Nanobody design against a Parcubacteria cyclic-phosphate processing Receiver domain

The surface this nanobody covers is made of helices and adjoining loops in a cyclic-phosphate processing Receiver domain-containing protein from the Parcubacteria group. It mixes aliphatic side chains and prolines with polar residues, including several glutamates. Every structure and binding verdict here is computed rather than measured.

The target, possibly one domain of the full protein: MKIYLDDRRAIPEGWAGARNSGEFKALIARATTEKINIEAIAFDHDLGEFDEAGAEITGHTLVKWLGENYPEYIINSEITSHSDDYDGRKNIEGYVKTCKEHPEELLTAREREYPFGEIEREQRKNK

The starting nanobody: EVQLVESGGGLVQAGGSLRLSCAASGSISGIRAIGWYRQAPGKQRVVVASITSNGKLYYSNSVKGRFTISRDNAKNTVYLQMNSLKPEDTAVYYCWLLTSDIRLYWGQGTQVTVSS

Predicted structure:
Amino acid sequence: MKIYLDDRRAIPEGWAGARNSGEFKALIARATTEKINIEAIAFDHDLGEFDEAGAEITGHTLVKWLGENYPEYIINSEITSHSDDYDGRKNIEGYVKTCKEHPEELLTAREREYPFGEIEREQRKNK
Amino acid sequence: EVQLVESGGGLVQAGGSLRLSCAASGSISGIRAIGWYRQAPGKQRVVVASITSNGKLYYSNSVKGRFTISRDNAKNTVYLQMNSLKPEDTAVYYCWLLTSDIRLYWGQGTQVTVSS
Repeated sequence: MKIYLDDRRAIPEGWAGARNSGEFKALIARATTEKINIEAIAFDHDLGEFDEAGAEITGHTLVKWLGENYPEYIINSEITSHSDDYDGRKNIEGYVKTCKEHPEELLTAREREYPFGEIEREQRKNK
Repeated sequence: EVQLVESGGGLVQAGGSLRLSCAASGSISGIRAIGWYRQAPGKQRVVVASITSNGKLYYSNSVKGRFTISRDNAKNTVYLQMNSLKPEDTAVYYCWLLTSDIRLYWGQGTQVTVSS
């Protein structure tokens, strides 16, 4: 499976499209449950999406969520960004580079056991 | 390719002990780190313990002092000795292997159930 996260652009042939965070998480959950290999993930930064508190949900939000919950997909997959937002693209690519360079730190960074899997604009250490 | 096989799970009373094993086989380029995660029903997978190729240890705060990770390099096997078990330790325990060429592999998991 190759996943293309973008709220507006045409989905490339042979890619599964996700238009928002909910669709993205549903594709990840489906691939995990059905044991479908994830070969590549392409991120846009600007999704035009906000959570219930009015905080922006971006491709950077989702790449961090992916690393925290599904480190195998960060470490093992080809991950690219296609955002026109230079800082957004740099943040996504920088996070992925850090994860691939320091995978042990990714795998040992999480101590929390949340009763509910919750995604936020940023992870709070004391939740 | 790489295969991980967990064993040693089961049902145990609170205060009891279990020893989990994880045997790695296949075409392993080298072991950079190996460890354990666990997943309770309806929750996310969370870190339990790990050991790096140079012997650096990690334990989550919830298991520190009760669980001990160890490895047998000759057999490509990692162990998790779990003492003073609590009902909160009830989960599927997953072994993971990080190879030197930066690939992450997971085992199928072994169920640990701690009754009160």

Numbering runs sequentially along each chain, not by an antibody scheme. In the starting model, the binder's CDR3 lies across the target's Pro71, Glu72, Ile75, Asn76, Pro103, Glu104 and Leu107. The binder's Arg32 and Arg45 form salt bridges with target Glu104 and Glu72, respectively. Each round is built on and compared with the parent, the best design so far.

When p.Leu104Lys is applied, predicted binding weakens sharply. The parent's Leu104, in CDR3, nestles among the target's Pro71, Glu72, Ile75 and Leu107, and its backbone hydrogen-bonds to Asn76. With lysine, the model finds no reliable binding position. Burying a charge among mostly nonpolar groups probably costs more than nearby Glu72 can repay.

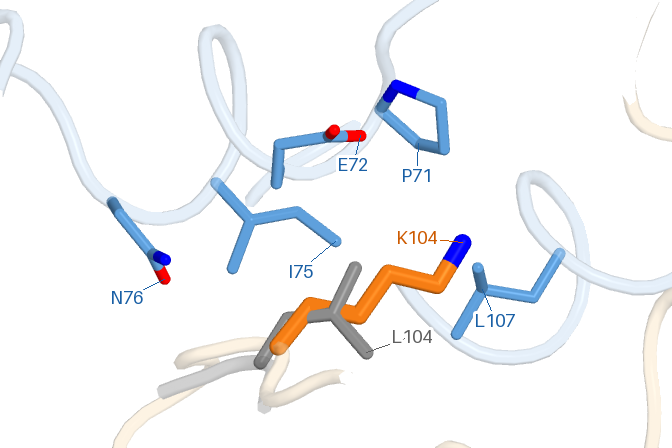
The p.Leu104Lys variant is overlaid on the parent's pose near target Pro71, Glu72, Ile75, Asn76 and Leu107, with the old side chain gray, the new one orange and target residues blue. The close-ups each come from a single predicted structure, whose polar contacts are dashed; a bond that most other predictions lack is treated as absent in the text.

Checked in silico, p.Arg103Asp looks like a major downgrade. The binder's Arg103, also in CDR3, rests against target Asn76 and hydrogen-bonds to its backbone, whereas the aspartate variant has no dependable pose. A short acid likely covers less of Asn76, and its charge may suit this glutamate-rich face poorly.

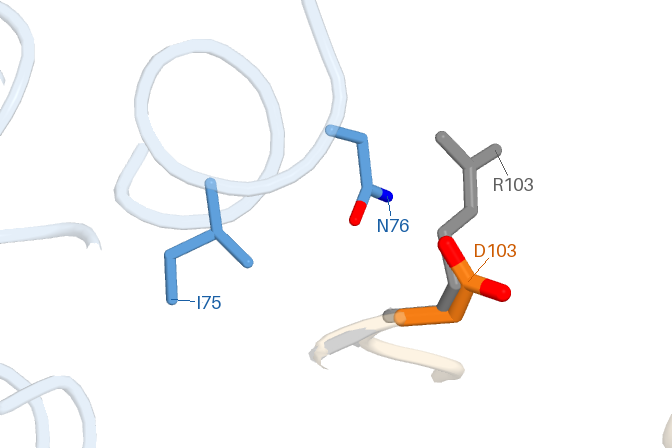
The p.Arg103Asp variant is overlaid on the parent's pose beside target Ile75 and Asn76.

The pair p.Arg32His/p.Leu104Arg is predicted to weaken binding greatly. In the parent, CDR1's Arg32 touches target Pro103 and pairs with Glu104, while binder Leu104 occupies the patch around Ile75. The variant cannot be placed with confidence. Histidine is shorter and mostly uncharged, and arginine brings a charge to a nonpolar site, so either swap could be responsible.

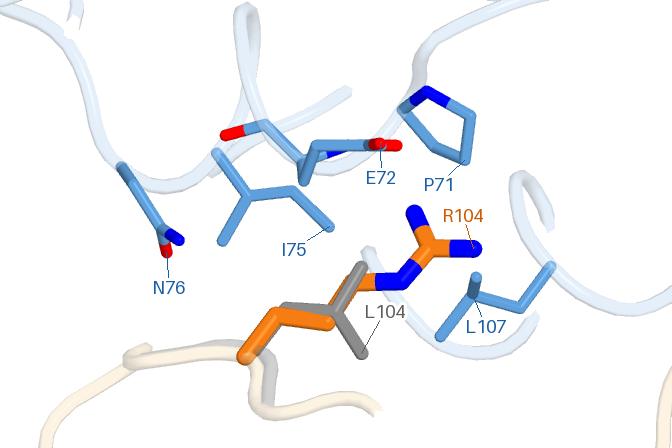
The p.Leu104Arg swap is overlaid on the parent's pose near target Glu72, Ile75 and Leu107.

The p.Arg103Tyr variant looks like a better binder than the parent in the prediction, and becomes the new parent. Tyrosine still lies against target Asn76 but gives up arginine's hydrogen bond to the backbone, and binder Leu104 loses touch with Pro71. Those losses do not explain a gain. One possibility is that a flat, rigid ring covers Asn76 at less cost than a flexible, charged chain.

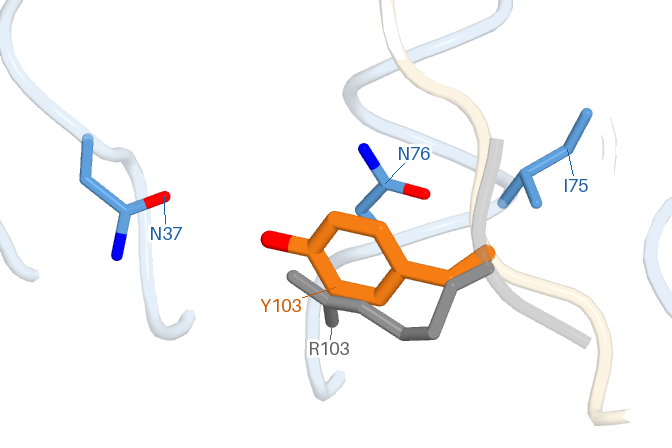
The p.Arg103Tyr swap is shown with target Asn37, Ile75 and Asn76.

A quick computed pass on p.Trp96Met/p.Leu98Met suggests that it hurts binding badly. These CDR3 positions normally meet the target's Leu107 and Pro103, respectively, and with methionine at both no convincing complex emerges. Both remain hydrophobic, so shape or rigidity may matter here, though the round cannot apportion blame.

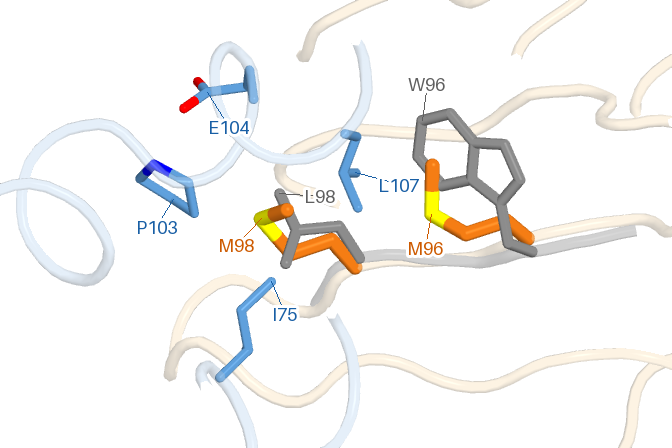
The p.Trp96Met/p.Leu98Met swaps are shown with target Ile75, Pro103, Glu104 and Leu107.

For p.Tyr103Glu, the predicted binding call is much weaker than the parent. The ring's contact with target Asn76 gives way to an uncertain pose. Glutamate reaches farther than aspartate yet also fares badly, which suggests that extra length does not rescue an acid here.

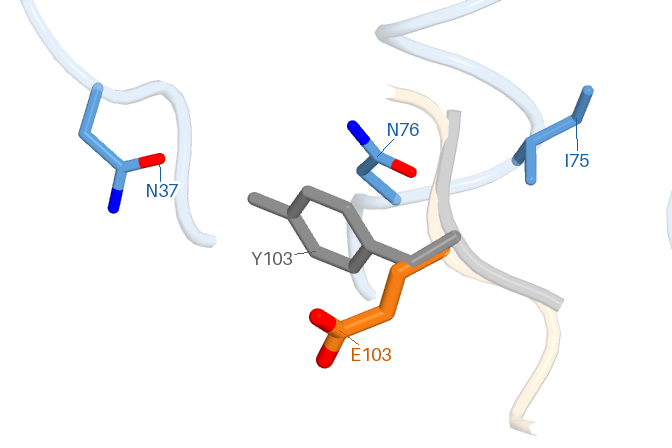
The p.Tyr103Glu swap is shown with target Asn37, Ile75 and Asn76.

With p.Ile102Asn, the modelled grip on the target should weaken. The parent's Ile102, in CDR3, leans on target Pro103, while asparagine instead hydrogen-bonds to the backbone of Lys100. An exposed hydrogen bond competes with water and is apparently a poor trade for nonpolar contact.

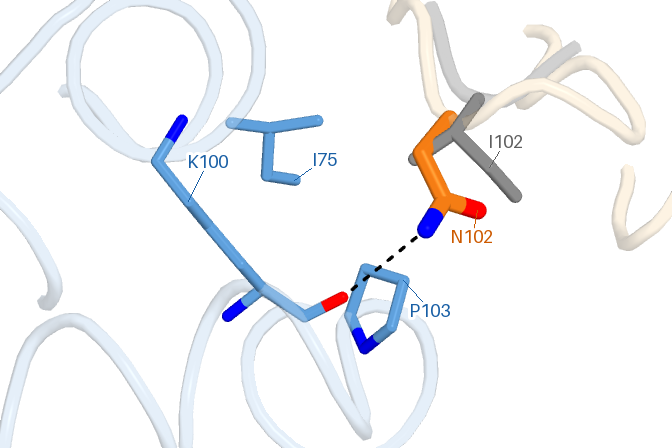
The p.Ile102Asn swap is shown with target Ile75, Lys100 and Pro103.

In silico, p.Leu98Asn comes out as a steep downgrade. Binder Leu98 sits against target Pro103, and its replacement leaves no trustworthy pose. Asparagine is close to leucine in size, so the likely problem is a polar amide facing the proline's hydrocarbon ring.

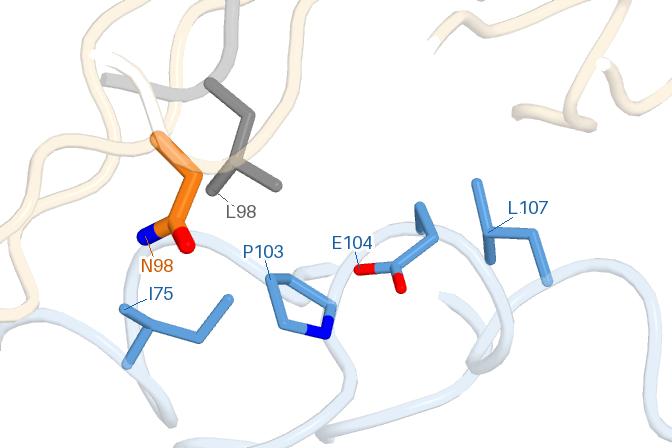
The p.Leu98Asn swap is shown with target Ile75, Pro103, Glu104 and Leu107.

Combining p.Leu98Phe/p.Tyr103Glu greatly weakens predicted binding. The parent's contacts from these positions to target Pro103 and Asn76 are lost along with any confident placement. Since Glu103 does similar damage alone, this says little about phenylalanine beyond its failure to rescue the variant.

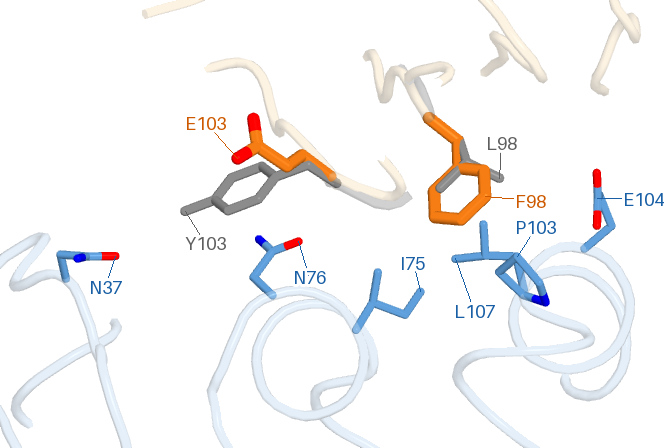
The p.Leu98Phe/p.Tyr103Glu variant is overlaid on the parent's pose near target Asn76, Pro103 and Leu107.

The p.Leu98Tyr/p.Ile102Phe variant models as a far worse binder than the parent. Both original side chains press on target Pro103, and the aromatic pair yields no settled pose. The larger rings may crowd that shared spot, but neither is tested alone.

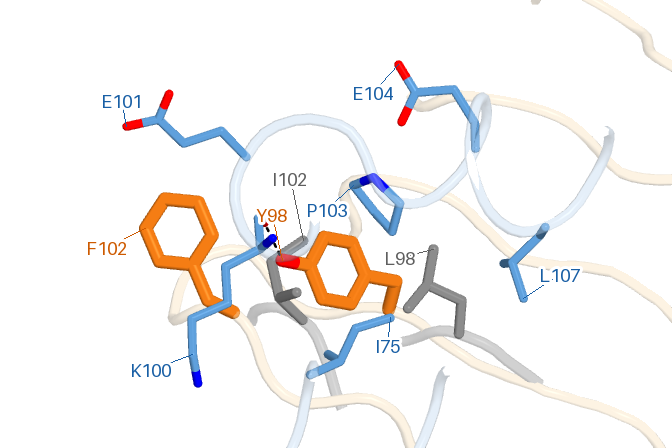
The p.Leu98Tyr/p.Ile102Phe swaps are shown with target Lys100, Pro103, Glu104 and Leu107.

On a quick computed pass, p.Leu57Ile seems about neutral for binding. Neither side chain at this CDR2 position makes lasting contact with the target, which fits so conservative a swap having little effect. The parent keeps Leu57.

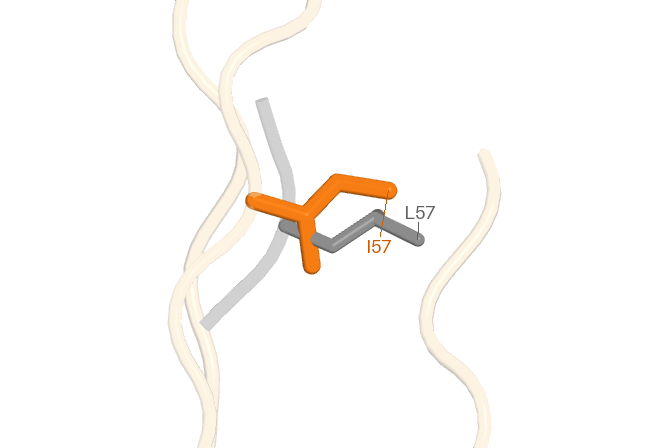
The p.Leu57Ile swap is shown, with no target residue close enough to draw.

The call on p.Tyr103Asn is a large drop in predicted binding. Where tyrosine covers target Asn76, asparagine leaves the complex poorly defined. Because this amide is neutral, negative charge cannot be the whole explanation at binder position 103. The broad surface that tyrosine and arginine offer probably matters too.

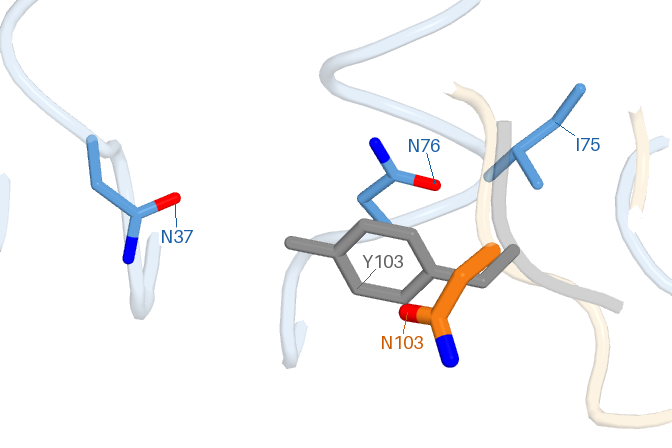
The p.Tyr103Asn variant is overlaid on the parent's pose near target Asn37, Ile75 and Asn76.

When p.Tyr59Leu/p.Leu98Thr is applied, binding is expected to weaken. Binder position 59, in CDR2, has no consistent target contact either way, and Thr98 still meets target Pro103. Nearby, binder Ile102 shifts from Pro103 to Lys100, and Arg32 stops packing against Glu104. The smaller threonine may unsettle its neighbors, although an indirect effect of Leu59 cannot be excluded.

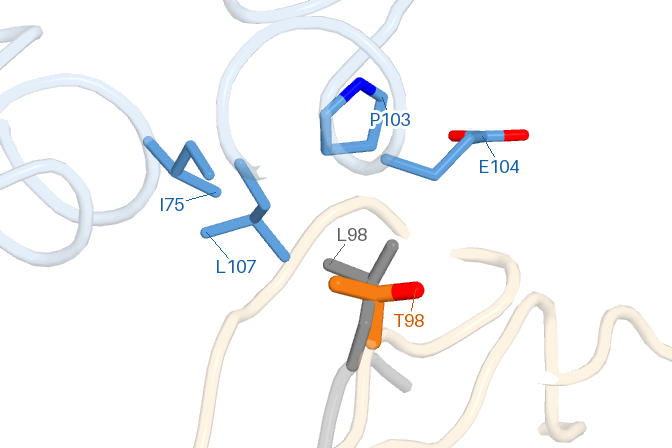
The p.Leu98Thr swap is shown with target Ile75, Pro103, Glu104 and Leu107.

Checked computationally, p.Tyr58His/p.Leu104Tyr looks like a downgrade. In CDR2, the parent's Tyr58 touches target Thr108 and hydrogen-bonds to Glu111, while histidine holds neither contact. Binder Tyr104 keeps Glu72, Leu107 and the backbone bond to Asn76, but loses Ile75. Binder Leu98 gains contact with Leu107 as Tyr37 loses its hydrogen bond to that residue's backbone. Histidine's shorter reach or the ring's fit at 104 could each account for the decline.

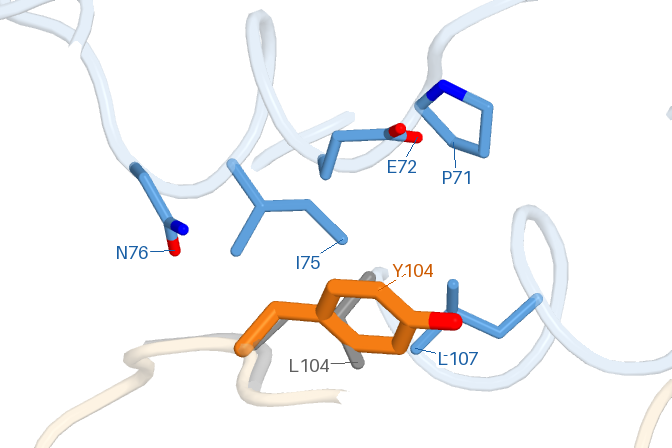
The p.Leu104Tyr swap is shown with target Glu72, Ile75, Asn76 and Leu107.

Together, p.Tyr103Val/p.Leu104Ser severely weaken modelled binding. The parent's side chains cover target Asn76, Glu72, Ile75 and Leu107, and the variant finds no credible pose. Shrinking both probably removes too much packing surface, though their separate effects are unknown.

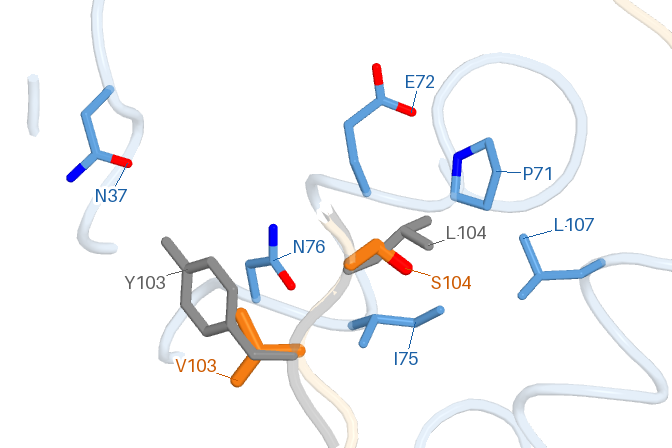
The p.Tyr103Val/p.Leu104Ser variant is overlaid on the parent's pose near target Glu72, Ile75, Asn76 and Leu107.

The p.Ser50Gln/p.Ile102Val variant looks like a better binder than the parent in the model, and both swaps are kept. In CDR2, Ser50 only grazes target Thr108, whereas the longer glutamine packs against Thr108 and Glu104. Binder Val102 trades isoleucine's firm contact with Pro103 for light brushes with Ile75, Lys100 and Pro103. Glutamine's added reach is a plausible source of the gain, but neither swap is isolated.

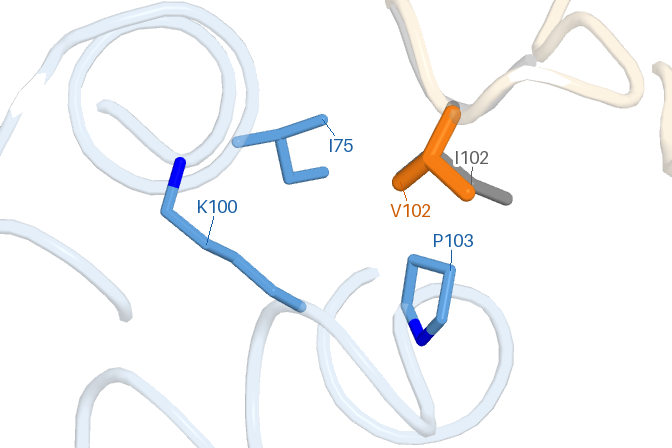
The p.Ile102Val swap is shown with target Ile75, Lys100 and Pro103.

The best design overall carries p.Ser50Gln/p.Ile102Val/p.Arg103Tyr. It is predicted to bind far better than the start, with moderate confidence in its interface.

Its sequence: EVQLVESGGGLVQAGGSLRLSCAASGSISGIRAIGWYRQAPGKQRVVVAQITSNGKLYYSNSVKGRFTISRDNAKNTVYLQMNSLKPEDTAVYYCWLLTSDVYLYWGQGTQVTVSS

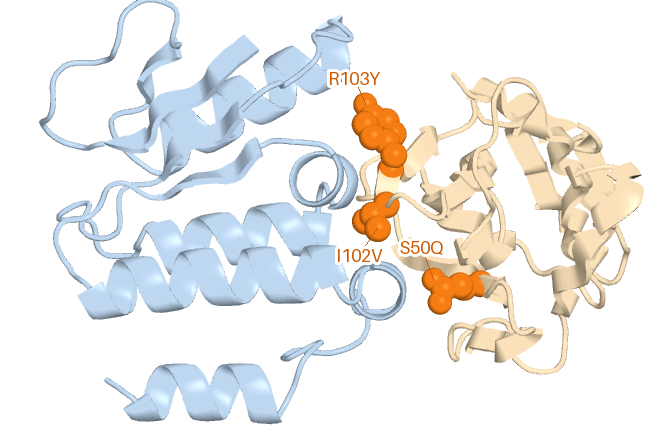
The whole final complex shows the target in pale blue and the binder in pale orange, with side chains that differ from the start as orange spheres.

Against this target, the predictions favor a largely nonpolar CDR3 surface: binder Leu104 against Glu72, Ile75 and Leu107, Leu98 against Pro103, and Trp96, never changed alone, against Leu107. Binder position 103 does best with a broad side chain over Asn76, tyrosine ahead of arginine. Position 102 appears to suit isoleucine or valine, the latter tested only with Gln50, which reaches target Glu104 and Thr108.

Around that core, the final model pairs binder Arg32 with target Glu104 and Arg45 with Glu72, while binder Tyr58 hydrogen-bonds to Glu111 and Tyr37 to the backbone of Leu107. These contacts seem worth preserving, though none is tested in isolation. The predictions most clearly disfavor lysine at binder position 104, acids or asparagine at 103, and asparagine at 98 or 102. More tentatively, they argue against aromatic rings at 98 and 102 together, and against shrinking both 103 and 104.